# Nanobody replacements against the flagellar secretion chaperone FliS

The target is FliS from *Craterilacuibacter sinensis*.

Target sequence: MQQAYGSSALQTEVEVASPHKLVLMLFDGALQAIRLAKVQMAQGKVAEKGQLIGKAVSIVDEGLRNSLDIAQGGELAVNLSGLYEYCTRRLLQANLDNDAAALDEVSALLDEVRSAWVEIGRKPNPAEAQMQATADAGI

Starting nanobody, numbered sequentially along the chain: QVQLVESGGGLVQAGGSLRLSCAASGISSFILLMAWYRQDPGKQRALVARIDLQGNTDYDDSVKGRFTISRDNAKNTVHLQMNSLKPEDTAVYYCNALRPPKFKIYWGQGTQVTVSS

Predicted starting complex, target first:
Amino acid sequence: MQQAYGSSALQTEVEVASPHKLVLMLFDGALQAIRLAKVQMAQGKVAEKGQLIGKAVSIVDEGLRNSLDIAQGGELAVNLSGLYEYCTRRLLQANLDNDAAALDEVSALLDEVRSAWVEIGRKPNPAEAQMQATADAGI
Amino acid sequence: QVQLVESGGGLVQAGGSLRLSCAASGISSFILLMAWYRQDPGKQRALVARIDLQGNTDYDDSVKGRFTISRDNAKNTVHLQMNSLKPEDTAVYYCNALRPPKFKIYWGQGTQVTVSS
Repeated sequence: MQQAYGSSALQTEVEVASPHKLVLMLFDGALQAIRLAKVQMAQGKVAEKGQLIGKAVSIVDEGLRNSLDIAQGGELAVNLSGLYEYCTRRLLQANLDNDAAALDEVSALLDEVRSAWVEIGRKPNPAEAQMQATADAGI
Repeated sequence: QVQLVESGGGLVQAGGSLRLSCAASGISSFILLMAWYRQDPGKQRALVARIDLQGNTDYDDSVKGRFTISRDNAKNTVHLQMNSLKPEDTAVYYCNALRPPKFKIYWGQGTQVTVSS
């Protein structure tokens, strides 16, 4: 999963945050926007809902998907790219149809990937890292 | 082309206040992180305050309680409200932004803050 985003794209002259933390921030931002959009949808606030869904789409597509390094990340990066593309399509459909269940579906998918990303950053030893990589490969 | 333009610096007496502003242009989407850094002569730039997309903030211990960072995501603008200024706050302050896809970092030209005794 770290290989899918490429380490060289995350190096900076002044360290702002770790590469792992930056990707986590993208997940958290997208999930928050979806959560808030669902609240606005339930309250009938169409403009506010649309803005928040648009924000979520931008974070998933321009942030998560476009940050992938297909050349270095191989099959995992390709699979993640497809998952993120599906998520953006579902978000846009949810906006058109006021479909709260579709918002929940995308939140669940993104949270699964986020959880795998968190576990990669917490790995204290090689055995635990290997176990997590095996679980991620099931995606 | 992404550009960051700072404003609001200047000379102020100790105990006074300044509000720094930074506007980002040339961006059609979101900025992940916005921050203020300072640079003392002969030293590397140091983080003063940072704010993320969710509004979570992080401050250097020396400015907590005196400085407040805020951002306007619609305008891609970040502000630093600097209260209870001290002579040791004198530095060049730089606006900083980070955005995907490559998590590229952008810097402003810097604005001088001078706090007199």

All structures and effects on binding are computed, and none has been tested experimentally.

## Candidate 1: Q54R

Q54R is predicted to bind about as tightly as the starting design, which remains the reference. In CDR2, Q54 rests against target D28 and Q32. Arginine keeps both contacts, adds G29 and forms a salt bridge with D28. It also approaches the like-charged target R35, and binder L98 loses target V16, which may offset the gain.

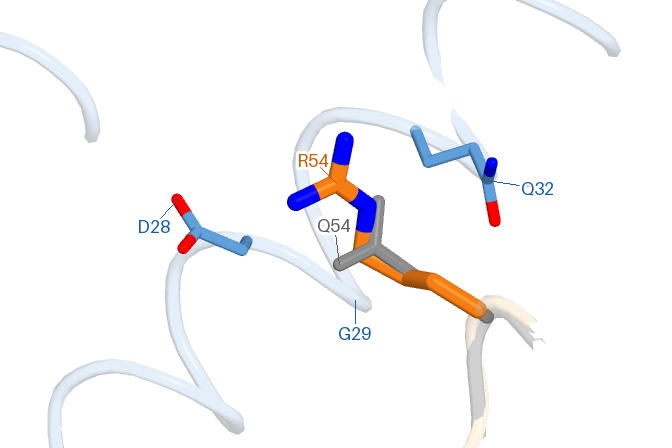
Q54R beside target D28, G29 and Q32, with the old side chain gray, the new one orange and target residues blue. Throughout, dashed lines are the polar contacts of just the one model drawn; the discussion ignores those that don't recur across predictions.

## Candidate 2: F30I + F103L

The predicted effect of F30I + F103L is much weaker binding. In the reference, F30 of CDR1 lies against target L26, S58 and I59, while F103 of CDR3 covers target L10, L22, V23, L26 and S67. Smaller side chains may underfill this largely hydrophobic surface, but the candidate cannot be placed reliably, and neither replacement is isolated.

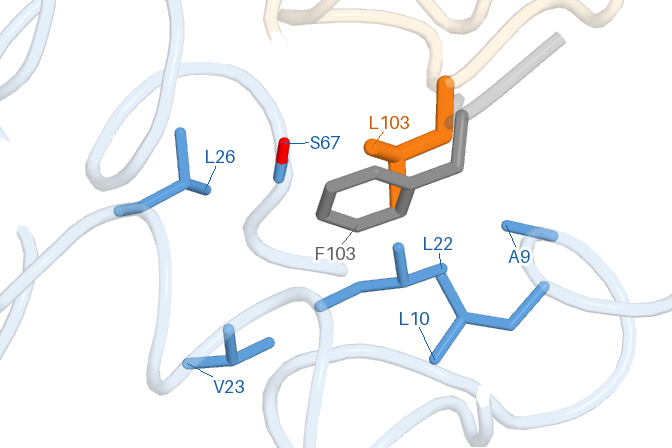
F103L, overlaid on the reference pose, near target L10, L22, V23 and L26.

## Candidate 3: R50E + F103L

R50E + F103L yields a binder expected to grip far less firmly than the reference. R50 of CDR2 donates a hydrogen bond to the backbone of target V16, which glutamate cannot do. No dependable complex emerges. The shared F103L may explain this loss and the previous one, although its partners could also be responsible.

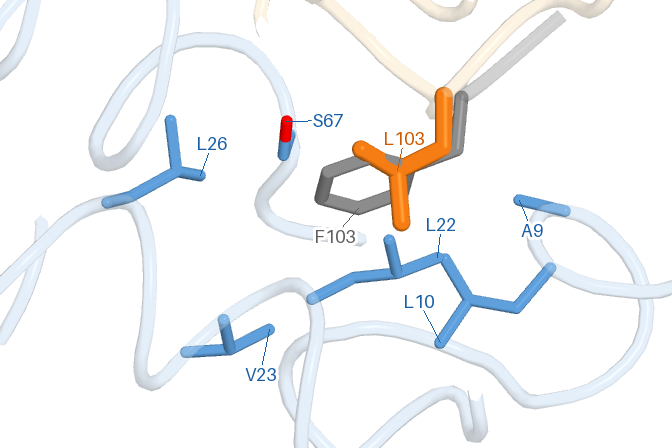
F103L, superimposed on the reference pose, with target L22, V23, L26 and S67.

## Candidate 4: L53I

Were the binder to take on L53I, the predicted result would be improved binding. This CDR2 residue keeps its contact with target I59 and now reaches K55, while binder L33 gains target V16. Moving the branch point preserves hydrophobicity and may fit the target helix better. The candidate becomes the reference.

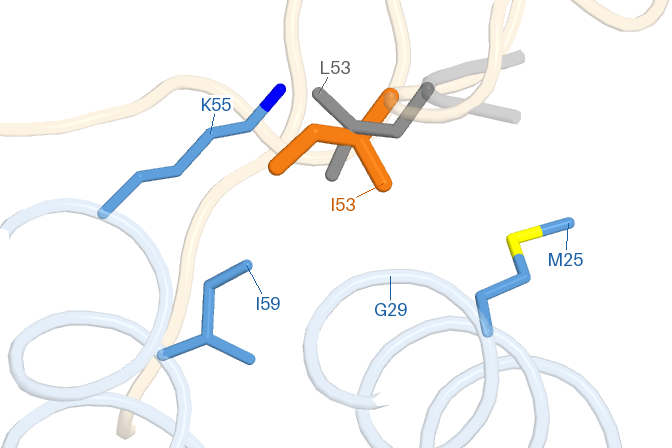
L53I among target M25, G29, K55 and I59.

## Candidate 5: L33F + K104Y

L33F + K104Y is predicted to bind much more loosely than the reference. L33 of CDR1 sits against target V16 and M25, whereas K104 of CDR3 has no persistent target contact. A phenyl ring may be too bulky at position 33, but the binding geometry is uncertain and the tyrosine could contribute.

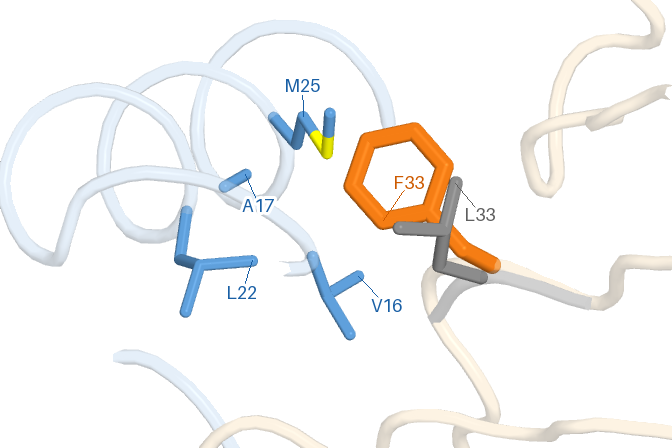
L33F, overlaid on the reference pose, near target V16, A17, L22 and M25.

## Candidate 6: L32V + K104R

The expected effect of L32V + K104R is that binding weakens sharply. L32 of CDR1 meets the hydrophobic target residues L22, M25 and L26, which the shorter valine may struggle to reach. K104R preserves the charge at a position without steady contacts. No trustworthy pose is available to separate their effects.

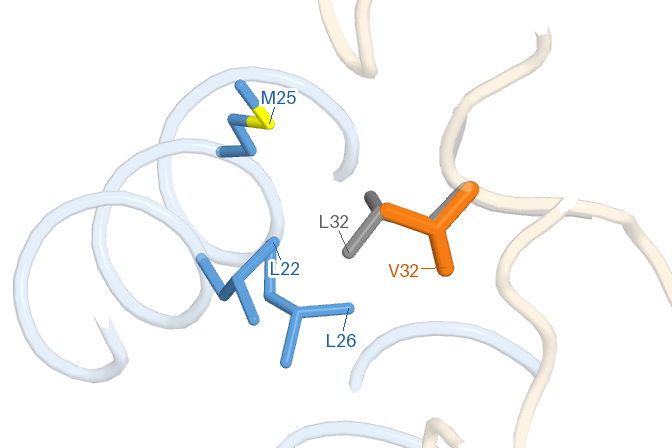
L32V, superimposed on the reference pose, with target L22, M25 and L26.

## Candidate 7: D52E + P100H

D52E + P100H yields a far weaker modelled grip. In the reference, D52 of CDR2 grazes target M25, and P100 of CDR3 lies against target G63. Both replacements add bulk and could crowd the interface, though the candidate's placement is too uncertain to show this.

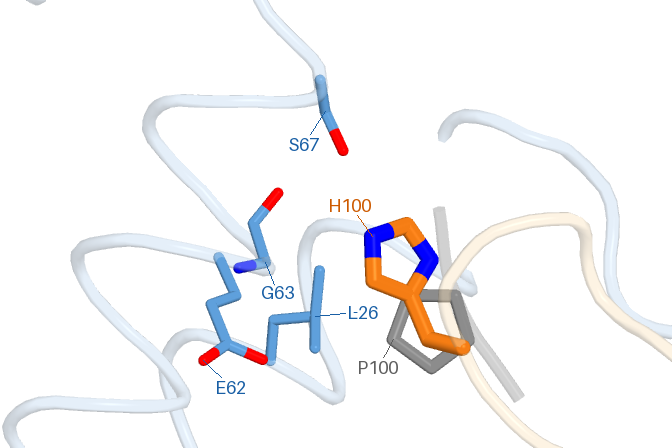
P100H near target L26, E62, G63 and S67.

## Candidate 8: Q54L

Were the binder to adopt Q54L, a loss of binding would be expected. In the current reference, Q54 touches target D28 and Q32 and hydrogen-bonds to the D28 backbone. Leucine retains the packing but cannot make the bond, suggesting that the polar amide matters here.

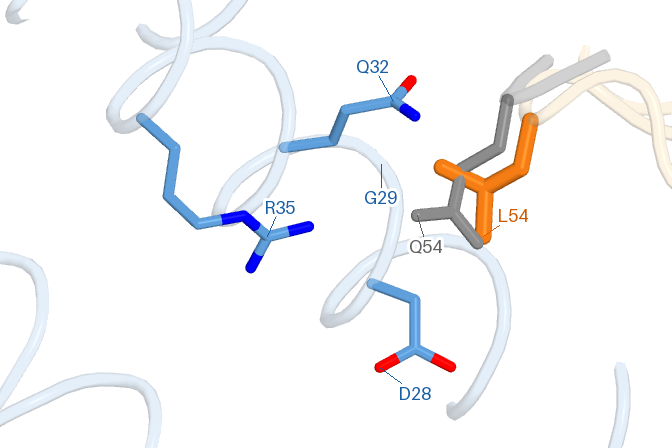
Q54L beside target D28, G29, Q32 and R35.

## Candidate 9: S29T + I53L

S29T + I53L is computed to be looser than the reference. In CDR1, threonine keeps serine's hydrogen bond to target E62, and both it and binder P100 gain packing there. Restoring L53, however, gives up target K55, and binder L33 loses target V16. This mirrors candidate 4 and points to the reversion, although S29T is not tested alone.

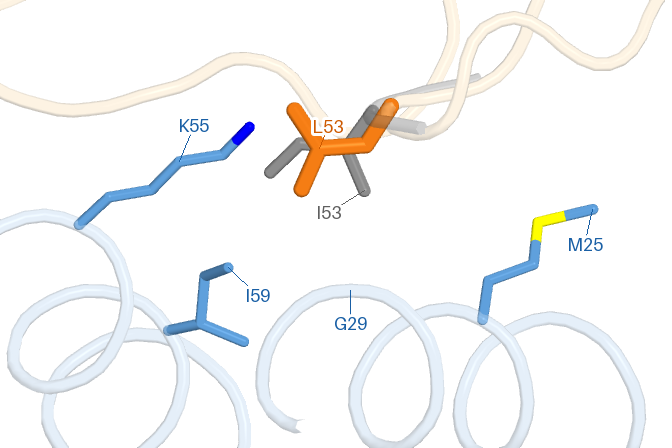
I53L among target M25, G29, K55 and I59.

## Candidate 10: L32Y + P100N

The predicted effect of L32Y + P100N is a steep drop in binding. Tyrosine brings a large, polar-tipped ring to the position facing target L22, M25 and L26, and asparagine removes the rigid proline against target G63. Either could disturb the fit, and no reliable binding mode is found.

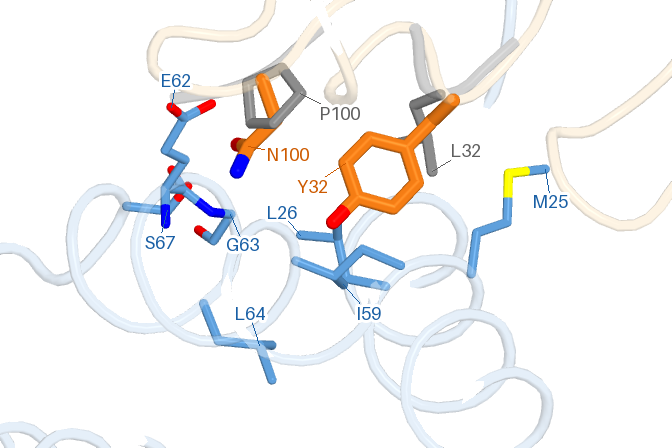
L32Y + P100N, overlaid on the reference pose, near target M25, L26, I59, E62 and G63.

## Candidate 11: L33I + I105Q

L33I + I105Q yields a binder predicted to grip more firmly. I33 keeps the contacts with target V16 and M25. In CDR3, position 105 trades packing against target V16 for hydrogen bonds to E13 and the V14 backbone, while binder F103 loses target S67. Pairing with polar groups in the target loop plausibly helps, but neither replacement can be credited alone. Both enter the reference.

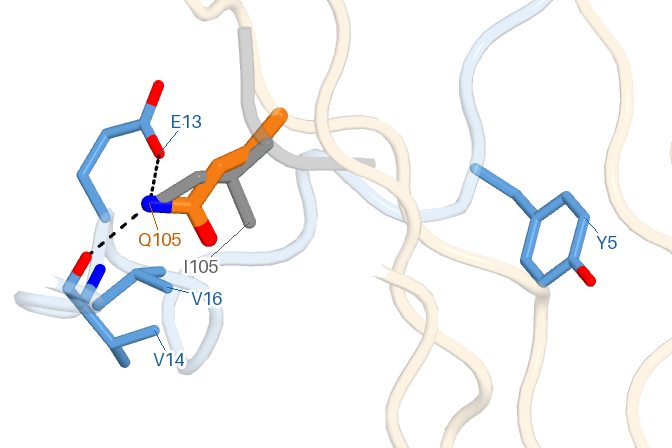
I105Q beside target Y5, E13, V14 and V16.

## Candidate 12: P101G

With P101G, the expected result would be a large loss of binding. P101 of CDR3 rests on target N66, whereas glycine only brushes E62, G63, N66 and S67. A salt bridge between binder R99 and target E62 also disappears. Proline may therefore both supply contact and hold the loop in shape.

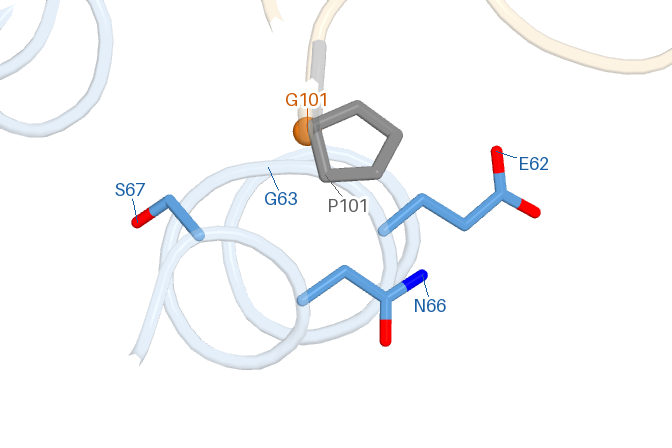
P101G near target E62, G63, N66 and S67.

## Candidate 13: F30L + G55D

F30L + G55D is predicted to bind more tightly and becomes the reference. L30 keeps target I59, gives up L26 and S58, and engages E62 through packing and a hydrogen bond from its own backbone. Position 55 in CDR2 has no steady target contact before or after.

Elsewhere, the binder's I53 backbone bonds to target K55, P100 reaches target L26, and P101 reaches target S67. Binder S29 and R50 lose their hydrogen bonds to target E62 and V16, respectively, and I33 also parts from V16. The interface appears to resettle, and the gain cannot be assigned to one replacement.

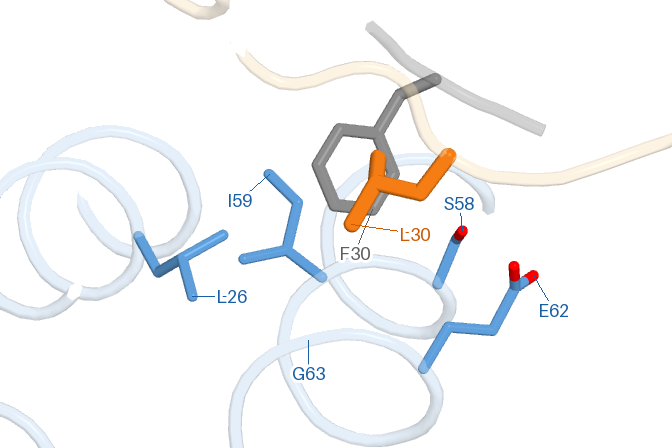
F30L among target L26, S58, I59, E62 and G63.

## Candidate 14: Q54Y

The computed effect of Q54Y is much weaker binding. Q54 now fits against target D28, G29 and Q32 while bonding to the D28 backbone. A rigid aromatic ring may be unable to reproduce that close approach, although no well-defined complex is obtained.

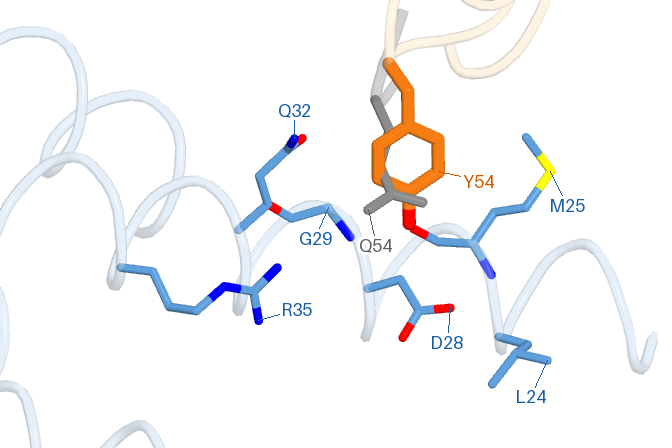
Q54Y near target M25, D28, G29, Q32 and R35.

## Candidate 15: Q54R + P101G

Q54R + P101G yields a binder expected to hold the target far less firmly. It replaces both the amide bonded to target D28 and the proline against target N66 and S67, and its pose is unresolved. The earlier results for each alone make glycine the likelier cause, though those came from different references.

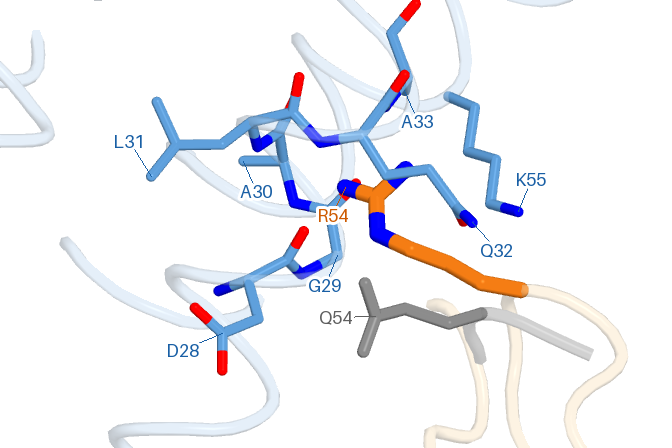
Q54R, superimposed on the reference pose, near target D28, G29, Q32 and K55.

## Candidate 16: L98V + P101G

Were the binder to carry L98V + P101G, binding would be predicted to decline. Shortening L98 in CDR3 keeps target V16 but loses L22. G101 gives up proline's packing against target N66 and S67, though its backbone bonds to S67, and binder Q105 gains target V16. The new contacts seem insufficient to repay the lost packing.

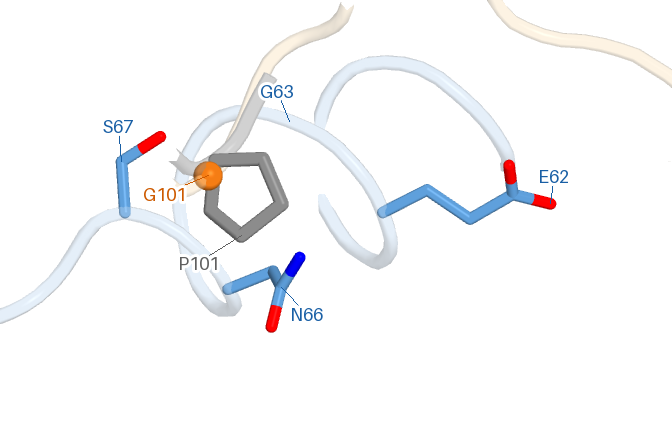
P101G beside target E62, G63, N66 and S67.

## Candidate 17: P100A + P101G

P100A + P101G is modelled as looser than the reference. The prolines cover target L26, G63, N66 and S67, which their smaller successors only skim. Binder K102 gains a hydrogen bond to the target N66 backbone, apparently too little to compensate for reduced contact and a presumably more flexible loop.

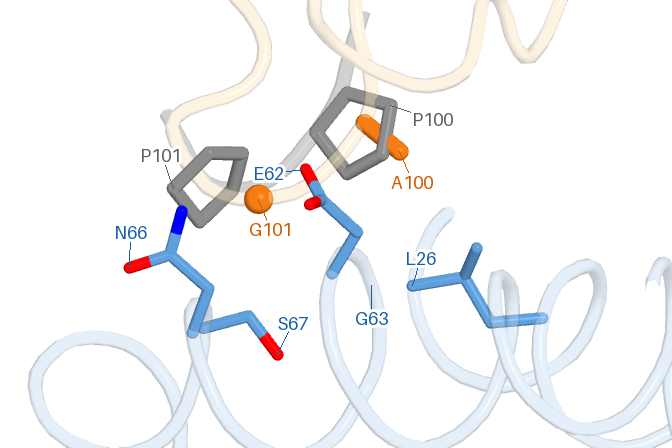
P100A + P101G near target L26, E62, G63, N66 and S67.

## Candidate 18: Q54R + P100A

The expected effect of Q54R + P100A is that binding becomes far weaker. R54 retains packing with target D28, G29 and Q32 but exchanges the bond to the D28 backbone for a salt bridge. A100 scarcely reaches target L26 and G63, where proline sat closely. Both changes may cost binding, but the contacts do not fully explain the size of the loss.

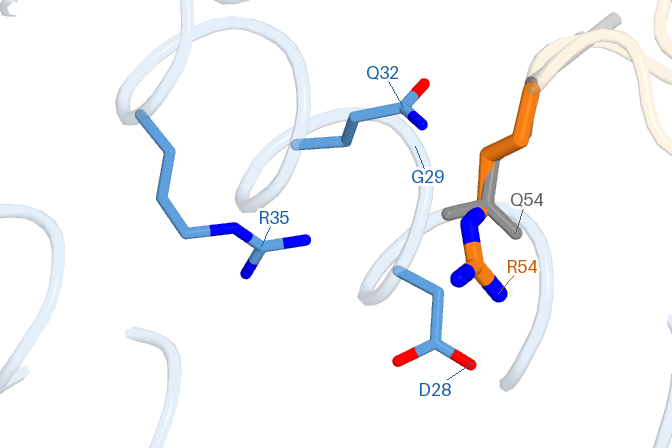
Q54R beside target D28, G29, Q32 and R35.

## Final design: F30L + L33I + L53I + G55D + I105Q

Candidate 13 is the best overall and is predicted to bind far better than the starting nanobody, with a confidently modelled interface.

Final sequence: QVQLVESGGGLVQAGGSLRLSCAASGISSLILIMAWYRQDPGKQRALVARIDIQDNTDYDDSVKGRFTISRDNAKNTVHLQMNSLKPEDTAVYYCNALRPPKFKQYWGQGTQVTVSS

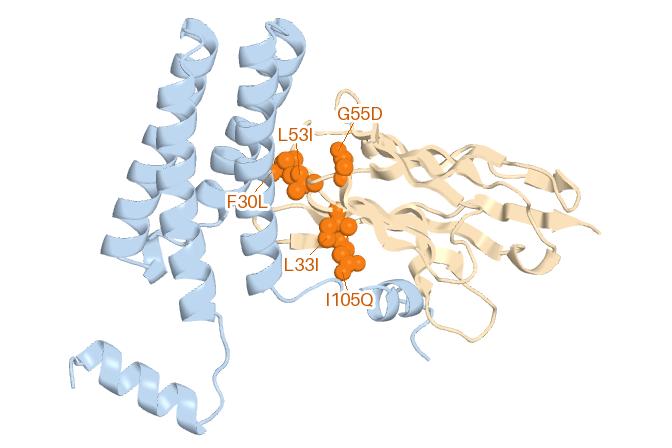
The final complex, with the target pale blue, the binder pale orange and side chains that differ from the start as orange spheres.

The predictions favor close hydrophobic coverage of target L22, V23, M25 and L26, supplied by binder L32, I33, L98 and the aromatic F103. Around target K55, I59 and E62, they favor aliphatic side chains, with isoleucine preferred at binder position 53 and leucine, introduced together with D55, at position 30. Binder prolines 100 and 101 suit the surface at target G63, N66 and S67.

At the edges, the favored residues are glutamines that can bond to the target backbone, Q54 at target D28 and Q105 at target V14. Framework Y37 and W107 also enclose that valine.

The predictions argue against glycine at binder position 101 and leucine or tyrosine at 54, where an arginine salt bridge also brings no evident gain. They likewise disfavor resizing L32, enlarging position 33, shrinking L98 or F103, and replacing P100, although these cautions rest only on paired replacements.